Designing a minibinder against a hydrogenase maturation protease

The target is a hydrogenase maturation protease from Chloroflexota.

Target sequence: MRLVIGIGNTLRGDDGIGVAVAERVAAQHSAPDLEVIACHQLTPELIALISQAEQVIFVDASVTQPSGSLQVQPLDPEQAPMLSVHHTSPSALLMAAKVLYGAQPHSTLITVGAQEFGFTEQFSQPVAEALPRAVRLVLSLLGRQSSEAH

Starting binder sequence: GKIILYLSGLSEEEKRILREVAEALKKNGLDNDVQIFFVYDEDGEPYLQILVLNPKTGIWQLADIYIKMEDLPNVDEIVKKFVDEVREEMR

Predicted structure:
């Protein structure tokens, strides 16, 4: 099973981008082994679902990268930093899935550079332009099969 | 740098384009590792998704190159612009 998790608050401007990406992926790509979750925040109930996946892609906003830019980061639960007890992170869920279920899915975090978090459902222009690019990137990462090295 | 092409599901022409891009990247001396996908946008226009590794952070940045089927003879010029942009961005 392949799992896509879009994270964010759709009422807080650019913070909704992860949810929007996930919803568009679900609308554009139908596969029997694909599950798509859109959530405001990560919760421990996702641990069991993550433990059943072969691949997990998280999509979230980031304030530490240029607005509208897209970054891809492999996630390794063994390298997760010590975490604040106030936040559930993708790495914390992966560590819990490993500890509780012995599961180690191939895991990736996609972040979209975000700048505006006002009380709106509208995206800033750079994030709005990034949305279709982020959807294509998720689909490309889901479809990774054979490769040729040069 | 290392160049990885994802070829599954592509036509022979699309594969040829990716291989030409890989050769042009080598010719222009791109230091970064890259992963390359050939995709179509919502309007059916082809483009390349290129993940570029930042070796300092281990994080991949997405950089896209738009191509049109009628513009294929310009791969060298498009790639040269791309390499210059990557060098500027990752200074």
């Amino acid at each position: 099973m392949r799992l896509v998790i879009g994270i964010g608050n759709t009422l807080r401007g650019d913070d909704g981008i992860g949810v929007a990406v996930a919803e568009r992926v679900a609308a554009q790509h139908s596969a029997p082994d694909l599950e798509v979750i859109a959530c405001h925040q990560l919760t421990p109930e996702l641990i069991a679902l993550i433990s059943q996946a072969e691949q997990v892609i998280f999509v979230d906003a980031s304030v530490t990268q240029p607005s509208g830019s897209l970054q891809v980061q492999p996630l390794d639960p063994e390298q997760a930093p010590m975490l604040s007890v106030h936040h559930t992170s993708p790495s914390a869920l992966l560590m819990a899935a490993k500890v509780l279920y012995g599961a180690q899915p191939h895991s990736t975090l996609i972040t979209v550079g975000a700048q505006e978090f006002g009380f709106t459902e509208q995206f800033s222009q750079p994030v709005a332009e990034a949305l279709p690019r982020a959807v294509r990137l998720v689909l490309s990462l889901l479809g990774r099969q054979s490769s040729e090295a040069h | 740098g290392k160049i990885i092409l994802y070829l599954s599901g592509l036509s022979e022409e699309e594969k040829r384009i990716l291989r030409e891009v890989a050769e042009a990247l080598k010719k222009n001396g791109l230091d970064n590792d890259v992963q390359i996908f050939f995709v179509y946008d919502e309007d059916g226009e082809p483009y390349l998704q290129i993940l570029v590794l930042n070796p300092k952070t281990g994080i991949w940045q997405l950089a896209d190159i738009y191509i049109k089927m009628e513009d294929l003879p310009n791969v060298d010029e498009i790639v040269k612009k791309f390499v210059d942009e990557v060098r500027e961005e990752m200074r």

Every structure and effect on binding described here is computed, not measured.

1. Q: The binder takes glutamate in place of Asp64, which forms a salt bridge with the target's Arg133. Does this undermine the starting design's predicted binding? A: No, it builds on it, and the mutation is carried forward. Glu64 keeps the salt bridge and also rests against Arg133, probably because its extra methylene gives it more reach. Elsewhere, the binder gains contacts with target Pro74 and Pro132, and its Gln49 takes over from Leu51 against target Leu137.

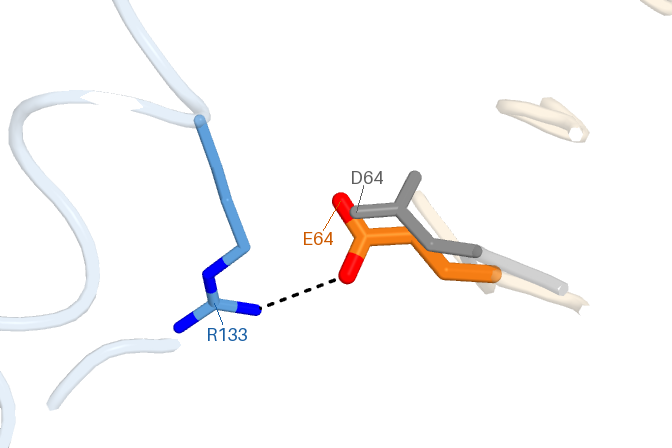
Glutamate (orange) in place of binder Asp64 (gray), with target Arg133 (blue). Dashes in these pictures mark polar contacts in a single prediction; a bond that most other predictions lack is treated as absent in the text.

2. Q: Binder Gln49 hydrogen-bonds to the target's Ser140 and Arg133 backbone, and lies against its Arg136 and Leu137. Is leucine in place of Gln49 predicted to be affinity-enhancing, affinity-reducing or affinity-neutral? A: Strongly affinity-reducing. No reliable bound arrangement emerges. Leucine is similar in size but has no side-chain amide, so the lost hydrogen bonds are a likely cause.

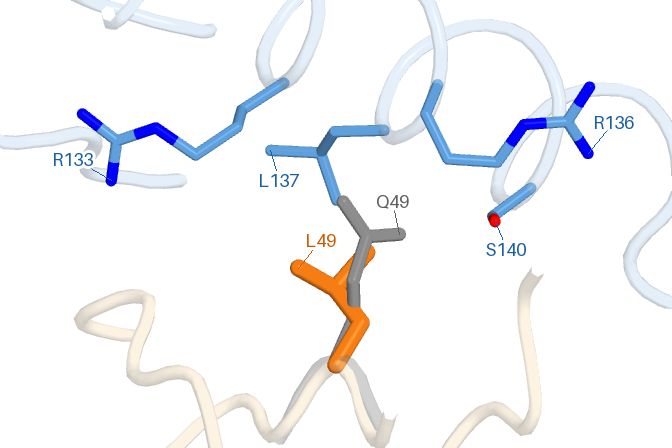
Leucine in place of binder Gln49, overlaid on the earlier pose, with target Arg133, Arg136, Leu137 and Ser140.

3. Q: The binder takes valine in place of Leu51, glutamine in place of Leu62 and aspartate in place of Glu64. The old residues touch target Val72, Leu70 and Arg133 respectively, with Leu62 also pairing backbone to backbone. How does predicted affinity change? A: It falls sharply, and the binder cannot be placed with confidence. The starting design accommodates Asp64, so suspicion rests on shrinking one leucine and making the other polar beside hydrophobic partners, though neither mutation is tested alone.

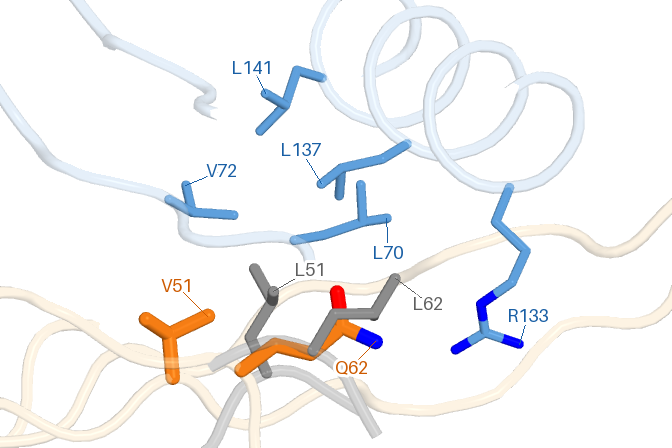
Glutamine in place of binder Leu62 and valine in place of Leu51, with target Leu70, Val72, Arg133, Leu137 and Leu141.

4. Q: This step puts tyrosine in place of binder Lys26, tryptophan in place of Tyr47 and aspartate in place of Gln61. Lys26 rests on target His150, Tyr47 grazes target Arg136, and Gln61 brushes target Leu70 and Gln71. Do the mutations undermine the best design so far? A: Yes, predicted binding is far worse. The complex is too uncertain to show contacts. Bulkier rings might crowd the interface, and aspartate generally suits strands poorly, but the cause is unresolved.

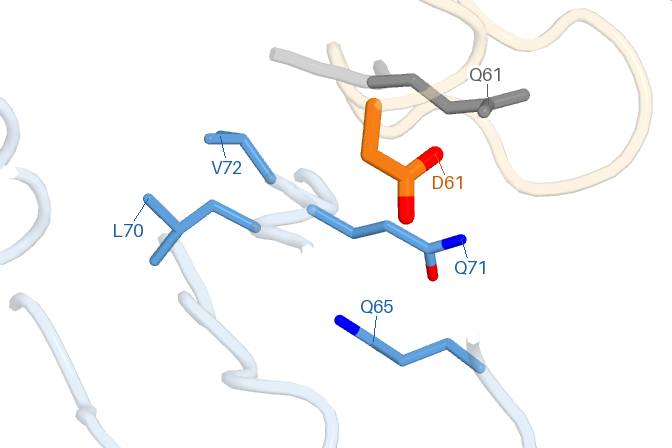
Aspartate in place of binder Gln61, overlaid on the earlier pose, with target Gln65, Leu70, Gln71 and Val72.

5. Q: Binder Phe37 sits against the target's Ser140, Leu141 and Arg144. How would you categorise the predicted effect of arginine in place of Phe37? A: Affinity-reducing. Arg37 trades that packing for a hydrogen bond to target Gln145, while binder Tyr6 and Gln35 both lose hold of Arg144. A nonpolar ring probably covers this surface better than a flexible, positive side chain near another arginine.

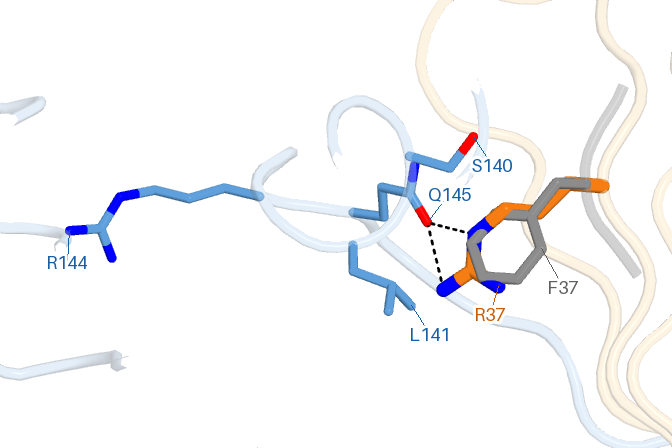
Arginine in place of binder Phe37, with target Ser140, Leu141, Arg144 and Gln145.

6. Q: The binder takes phenylalanine in place of Lys2, isoleucine in place of Phe37 and asparagine in place of Ile59. On the target, Lys2 grazes Ala149, Phe37 covers Ser140, Leu141 and Arg144, and Ile59 meets Gln71 and Gln73. What happens to predicted affinity? A: It drops steeply, leaving no dependable model of the complex. Lost packing at positions 37 and 59 is a plausible reason, but the effects cannot be separated.

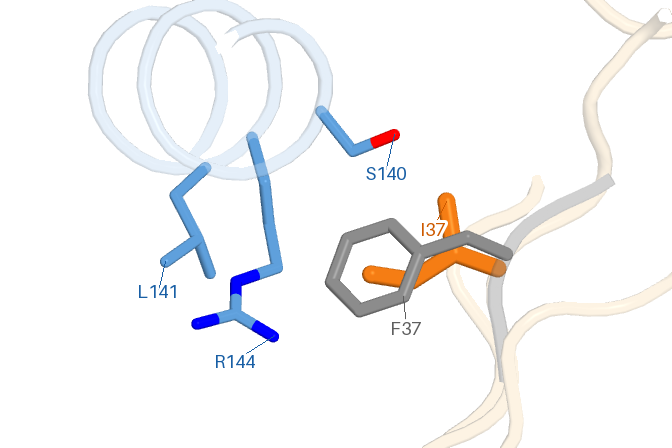
Isoleucine in place of binder Phe37, with target Ser140, Leu141 and Arg144.

7. Q: This step puts arginine in place of binder Lys27, glutamate in place of Tyr47 and arginine in place of Asn74. Tyr47 lightly touches target Arg136, and the other two have no lasting target contact. Is the best design so far undermined? A: No, predicted binding improves, and all three mutations are carried forward. Glu47 forms a salt bridge with Arg136, while neither new arginine engages the target. The charge pair is the likeliest source of the gain, although it is not isolated. Binder Gln49 meanwhile lets go of the target's Leu137 and Arg133 backbone.

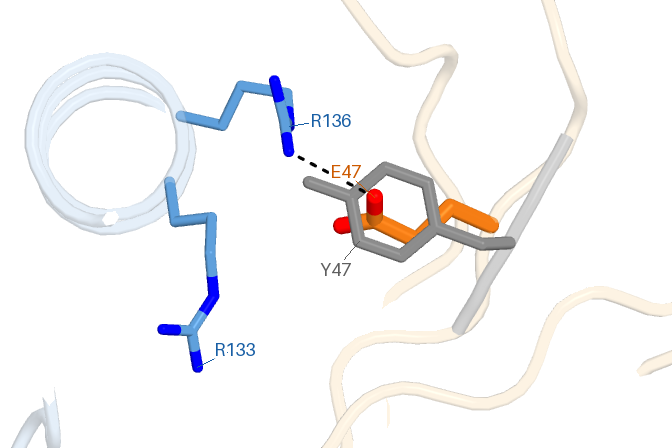
Glutamate in place of binder Tyr47, with target Arg133 and Arg136.

8. Q: The binder takes valine in place of Leu5, glutamine in place of Asn28 and asparagine in place of Gln61. Leu5 pairs with the backbone of target Glu148 and leans on target His150, Asn28 has no regular partner, and Gln61 brushes target Leu70 and Gln71. Which category fits the prediction? A: Roughly affinity-neutral, and the mutations are not kept. Val5 makes no stable target contact, while Asn61 hydrogen-bonds to Gln71. The loss and gain may offset each other, or both may be minor.

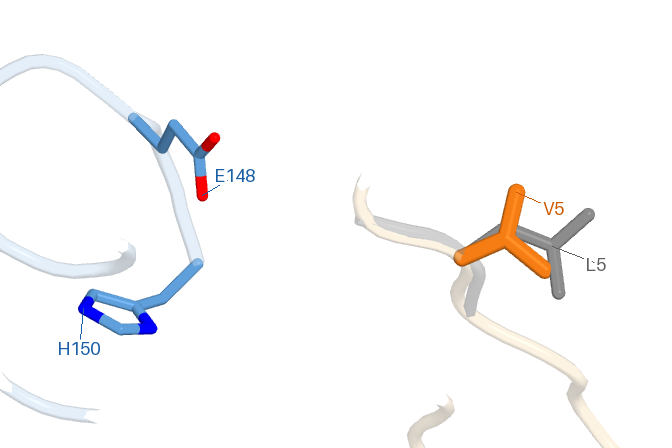
Valine in place of binder Leu5, with target Glu148 and His150.

9. Q: This step puts glutamate in place of binder Lys2, valine in place of Leu5 and glutamate in place of Gln35. Lys2 now has no consistent target contact, Leu5 meets target Glu148 and His150, and Gln35 hydrogen-bonds to target Arg144. How does predicted affinity respond? A: It falls, even though Glu35 forms a salt bridge with Arg144. Glu2 skims target Ala149, and Val5 holds Glu148 but leaves His150. Binder Phe37 also slips off target Leu141, so lost packing may outweigh the new charge pair.

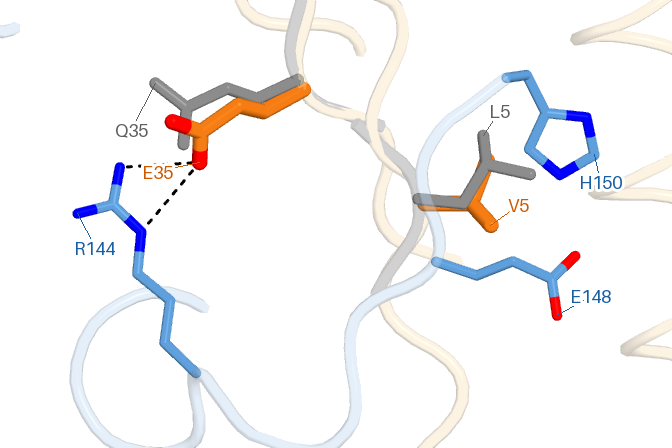
Valine in place of binder Leu5 and glutamate in place of Gln35, with target Arg144, Glu148 and His150.

10. Q: The binder takes alanine in place of Ile4, tyrosine in place of Phe37 and phenylalanine in place of Val39. On the target, Ile4 grazes Ser147 and Glu148, Phe37 covers Ser140, Leu141 and Arg144, and Val39 just reaches Arg136 and Ser140. Does this undermine predicted binding? A: Yes, severely. Tyr37 retains only Ser140, Phe39 settles against target Arg136 and Leu139, and Ala4 skims Glu148. The added hydroxyl or the bulky new neighbour may displace ring 37, and alanine may weaken its own strand.

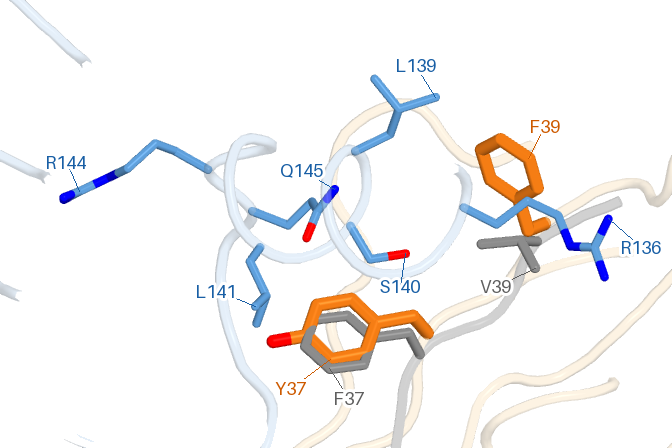
Tyrosine in place of binder Phe37 and phenylalanine in place of Val39, with target Arg136, Leu139, Ser140, Leu141 and Arg144.

11. Q: In the best design so far, which now carries Glu47, binder Gln49 hydrogen-bonds to target Ser140. How would you categorise leucine in place of Gln49 here? A: Affinity-reducing in the prediction, though less drastically than in step 2. Leu49 lies against target Arg136, which also gains a salt bridge from binder Glu64. Neither seems to compensate for the Ser140 hydrogen bond, which leucine cannot make in either setting.

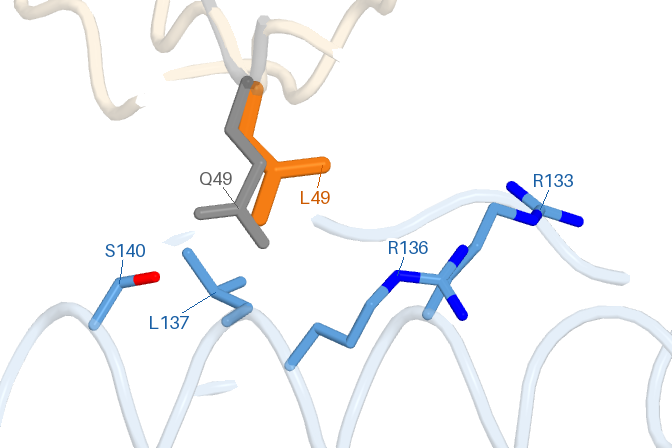
Leucine in place of binder Gln49, with target Arg133, Arg136, Leu137 and Ser140.

12. Q: This step puts isoleucine in place of binder Leu7, asparagine in place of Gln61 and glutamate in place of Met69. Leu7 rests on target Glu148, Gln61 brushes target Leu70 and Gln71, and Met69 has no lasting target contact. What does predicted affinity do? A: It holds about steady, and the mutations are not kept. Ile7 retains Glu148 and adds a backbone hydrogen bond with target Ser146, Asn61 bonds to Gln71, and Glu69 finds no partner. Further contacts appear along the target's tail, so the contacts alone do not explain the flat result.

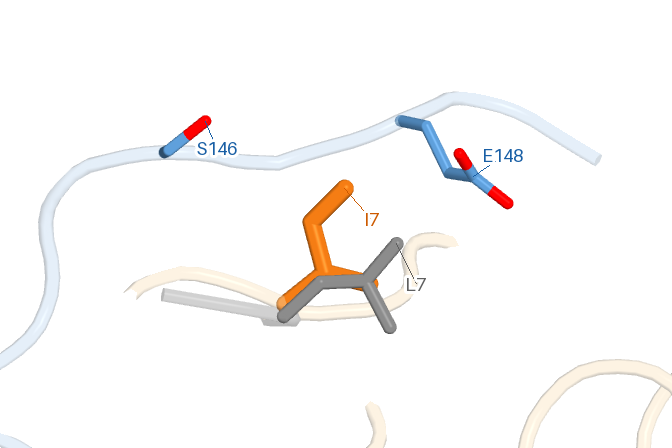
Isoleucine in place of binder Leu7, with target Ser146 and Glu148.

13. Q: Binder Tyr6 lies against the target's Arg144 and Ser147. Does isoleucine in place of Tyr6 undermine the best design so far? A: Yes, predicted binding is much worse, with no trustworthy bound arrangement. Isoleucine generally suits strands, so the likelier problem is losing the broad aromatic face that meets the arginine.

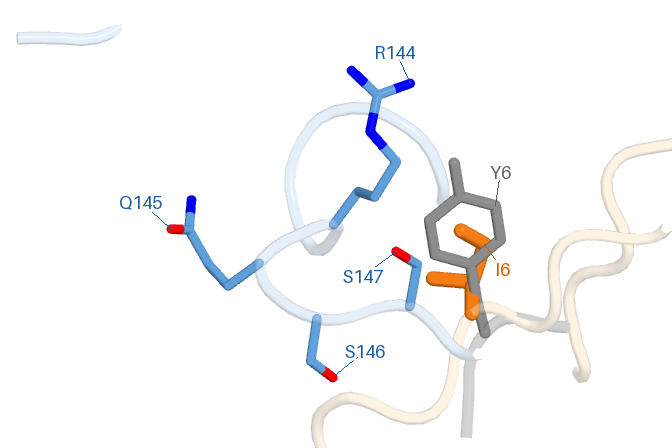
Isoleucine in place of binder Tyr6, with target Arg144, Gln145, Ser146 and Ser147.

14. Q: The binder takes lysine in place of Ile3, arginine in place of Lys26 and proline in place of Leu51. Ile3 meets target His150 through packing and a backbone hydrogen bond, Lys26 now grazes that histidine, and Leu51 touches target Val72 and Leu137. Is the predicted effect enhancing, reducing or neutral? A: Strongly affinity-reducing, and the binder's position becomes uncertain. Proline lacks a backbone amide hydrogen and may disrupt the binder's sheet, though the other mutations could contribute.

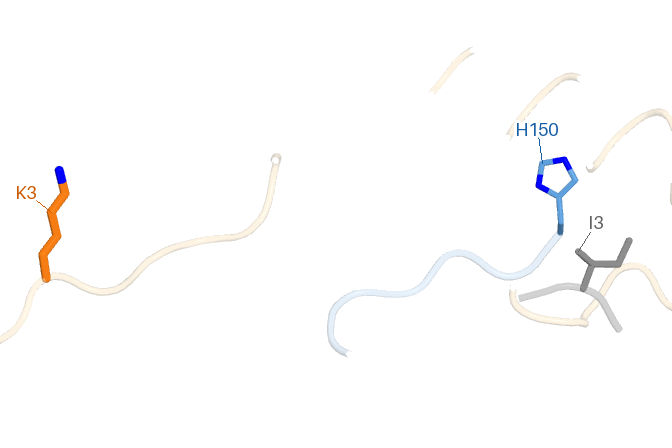
Lysine in place of binder Ile3, overlaid on the earlier pose, with target His150.

15. Q: This step puts proline in place of binder Ser8, glutamine in place of Arg19 and lysine in place of Glu42. Ser8 skims target Gln145 and Ser146, Arg19 forms a salt bridge with target Glu148, and Glu42 forms one with target Arg24 while touching target Pro132. How does predicted affinity change? A: It falls a long way, and no convincing complex emerges. Neutralising one salt-bridge partner and reversing the charge of another probably hurts, and proline may also distort its loop.

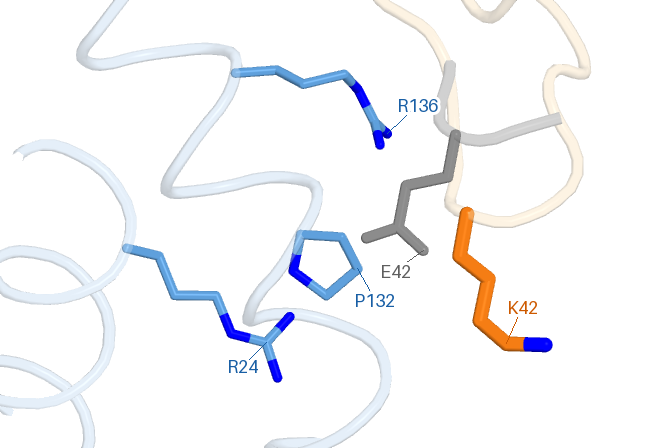
Lysine in place of binder Glu42, with target Arg24, Pro132 and Arg136.

The best design overall comes from step 7 and carries Arg27, Glu47, Glu64 and Arg74. Its interface is modelled with confidence, and its predicted binding is far better than the starting design's.

Final binder sequence: GKIILYLSGLSEEEKRILREVAEALKRNGLDNDVQIFFVYDEDGEPELQILVLNPKTGIWQLAEIYIKMEDLPRVDEIVKKFVDEVREEMR

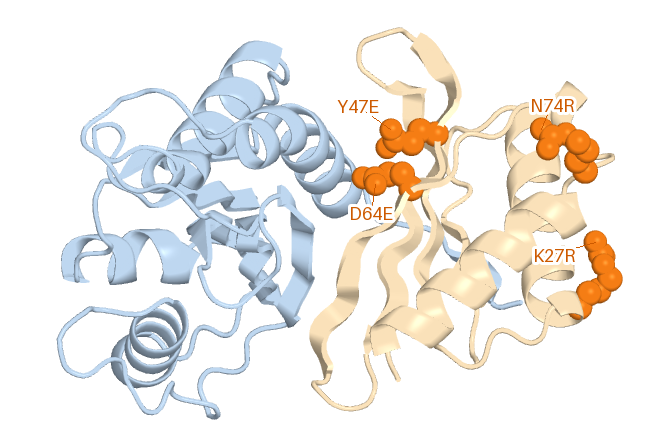
The final complex, with the target pale blue, the binder pale orange and the side chains that differ from the start as orange spheres.

The predictions favor acidic binder residues facing the target's arginines: Glu64 at Arg133, Glu47 at Arg136 and Glu42 at Arg24, although only Glu64 is tested alone. Single mutations also support keeping binder Phe37 against target Ser140, Leu141 and Arg144, the ring of binder Tyr6 against target Arg144 and Ser147, and the amide of binder Gln49 at target Ser140.

Backbone pairing frames the modelled interface, with binder Ile3 and Leu5 along target His150 and Glu148, and binder Trp60 and Leu62 along target Val72 and Leu70. On the weaker evidence of combined mutations, the predictions favor hydrophobic side chains at binder positions 51 and 62 and a positive one at 19, facing target Glu148. They disfavor removing the rings at 6 and 37, putting leucine at 49 and, less certainly, introducing tyrosine at 37, lysine at 42 or proline within a strand.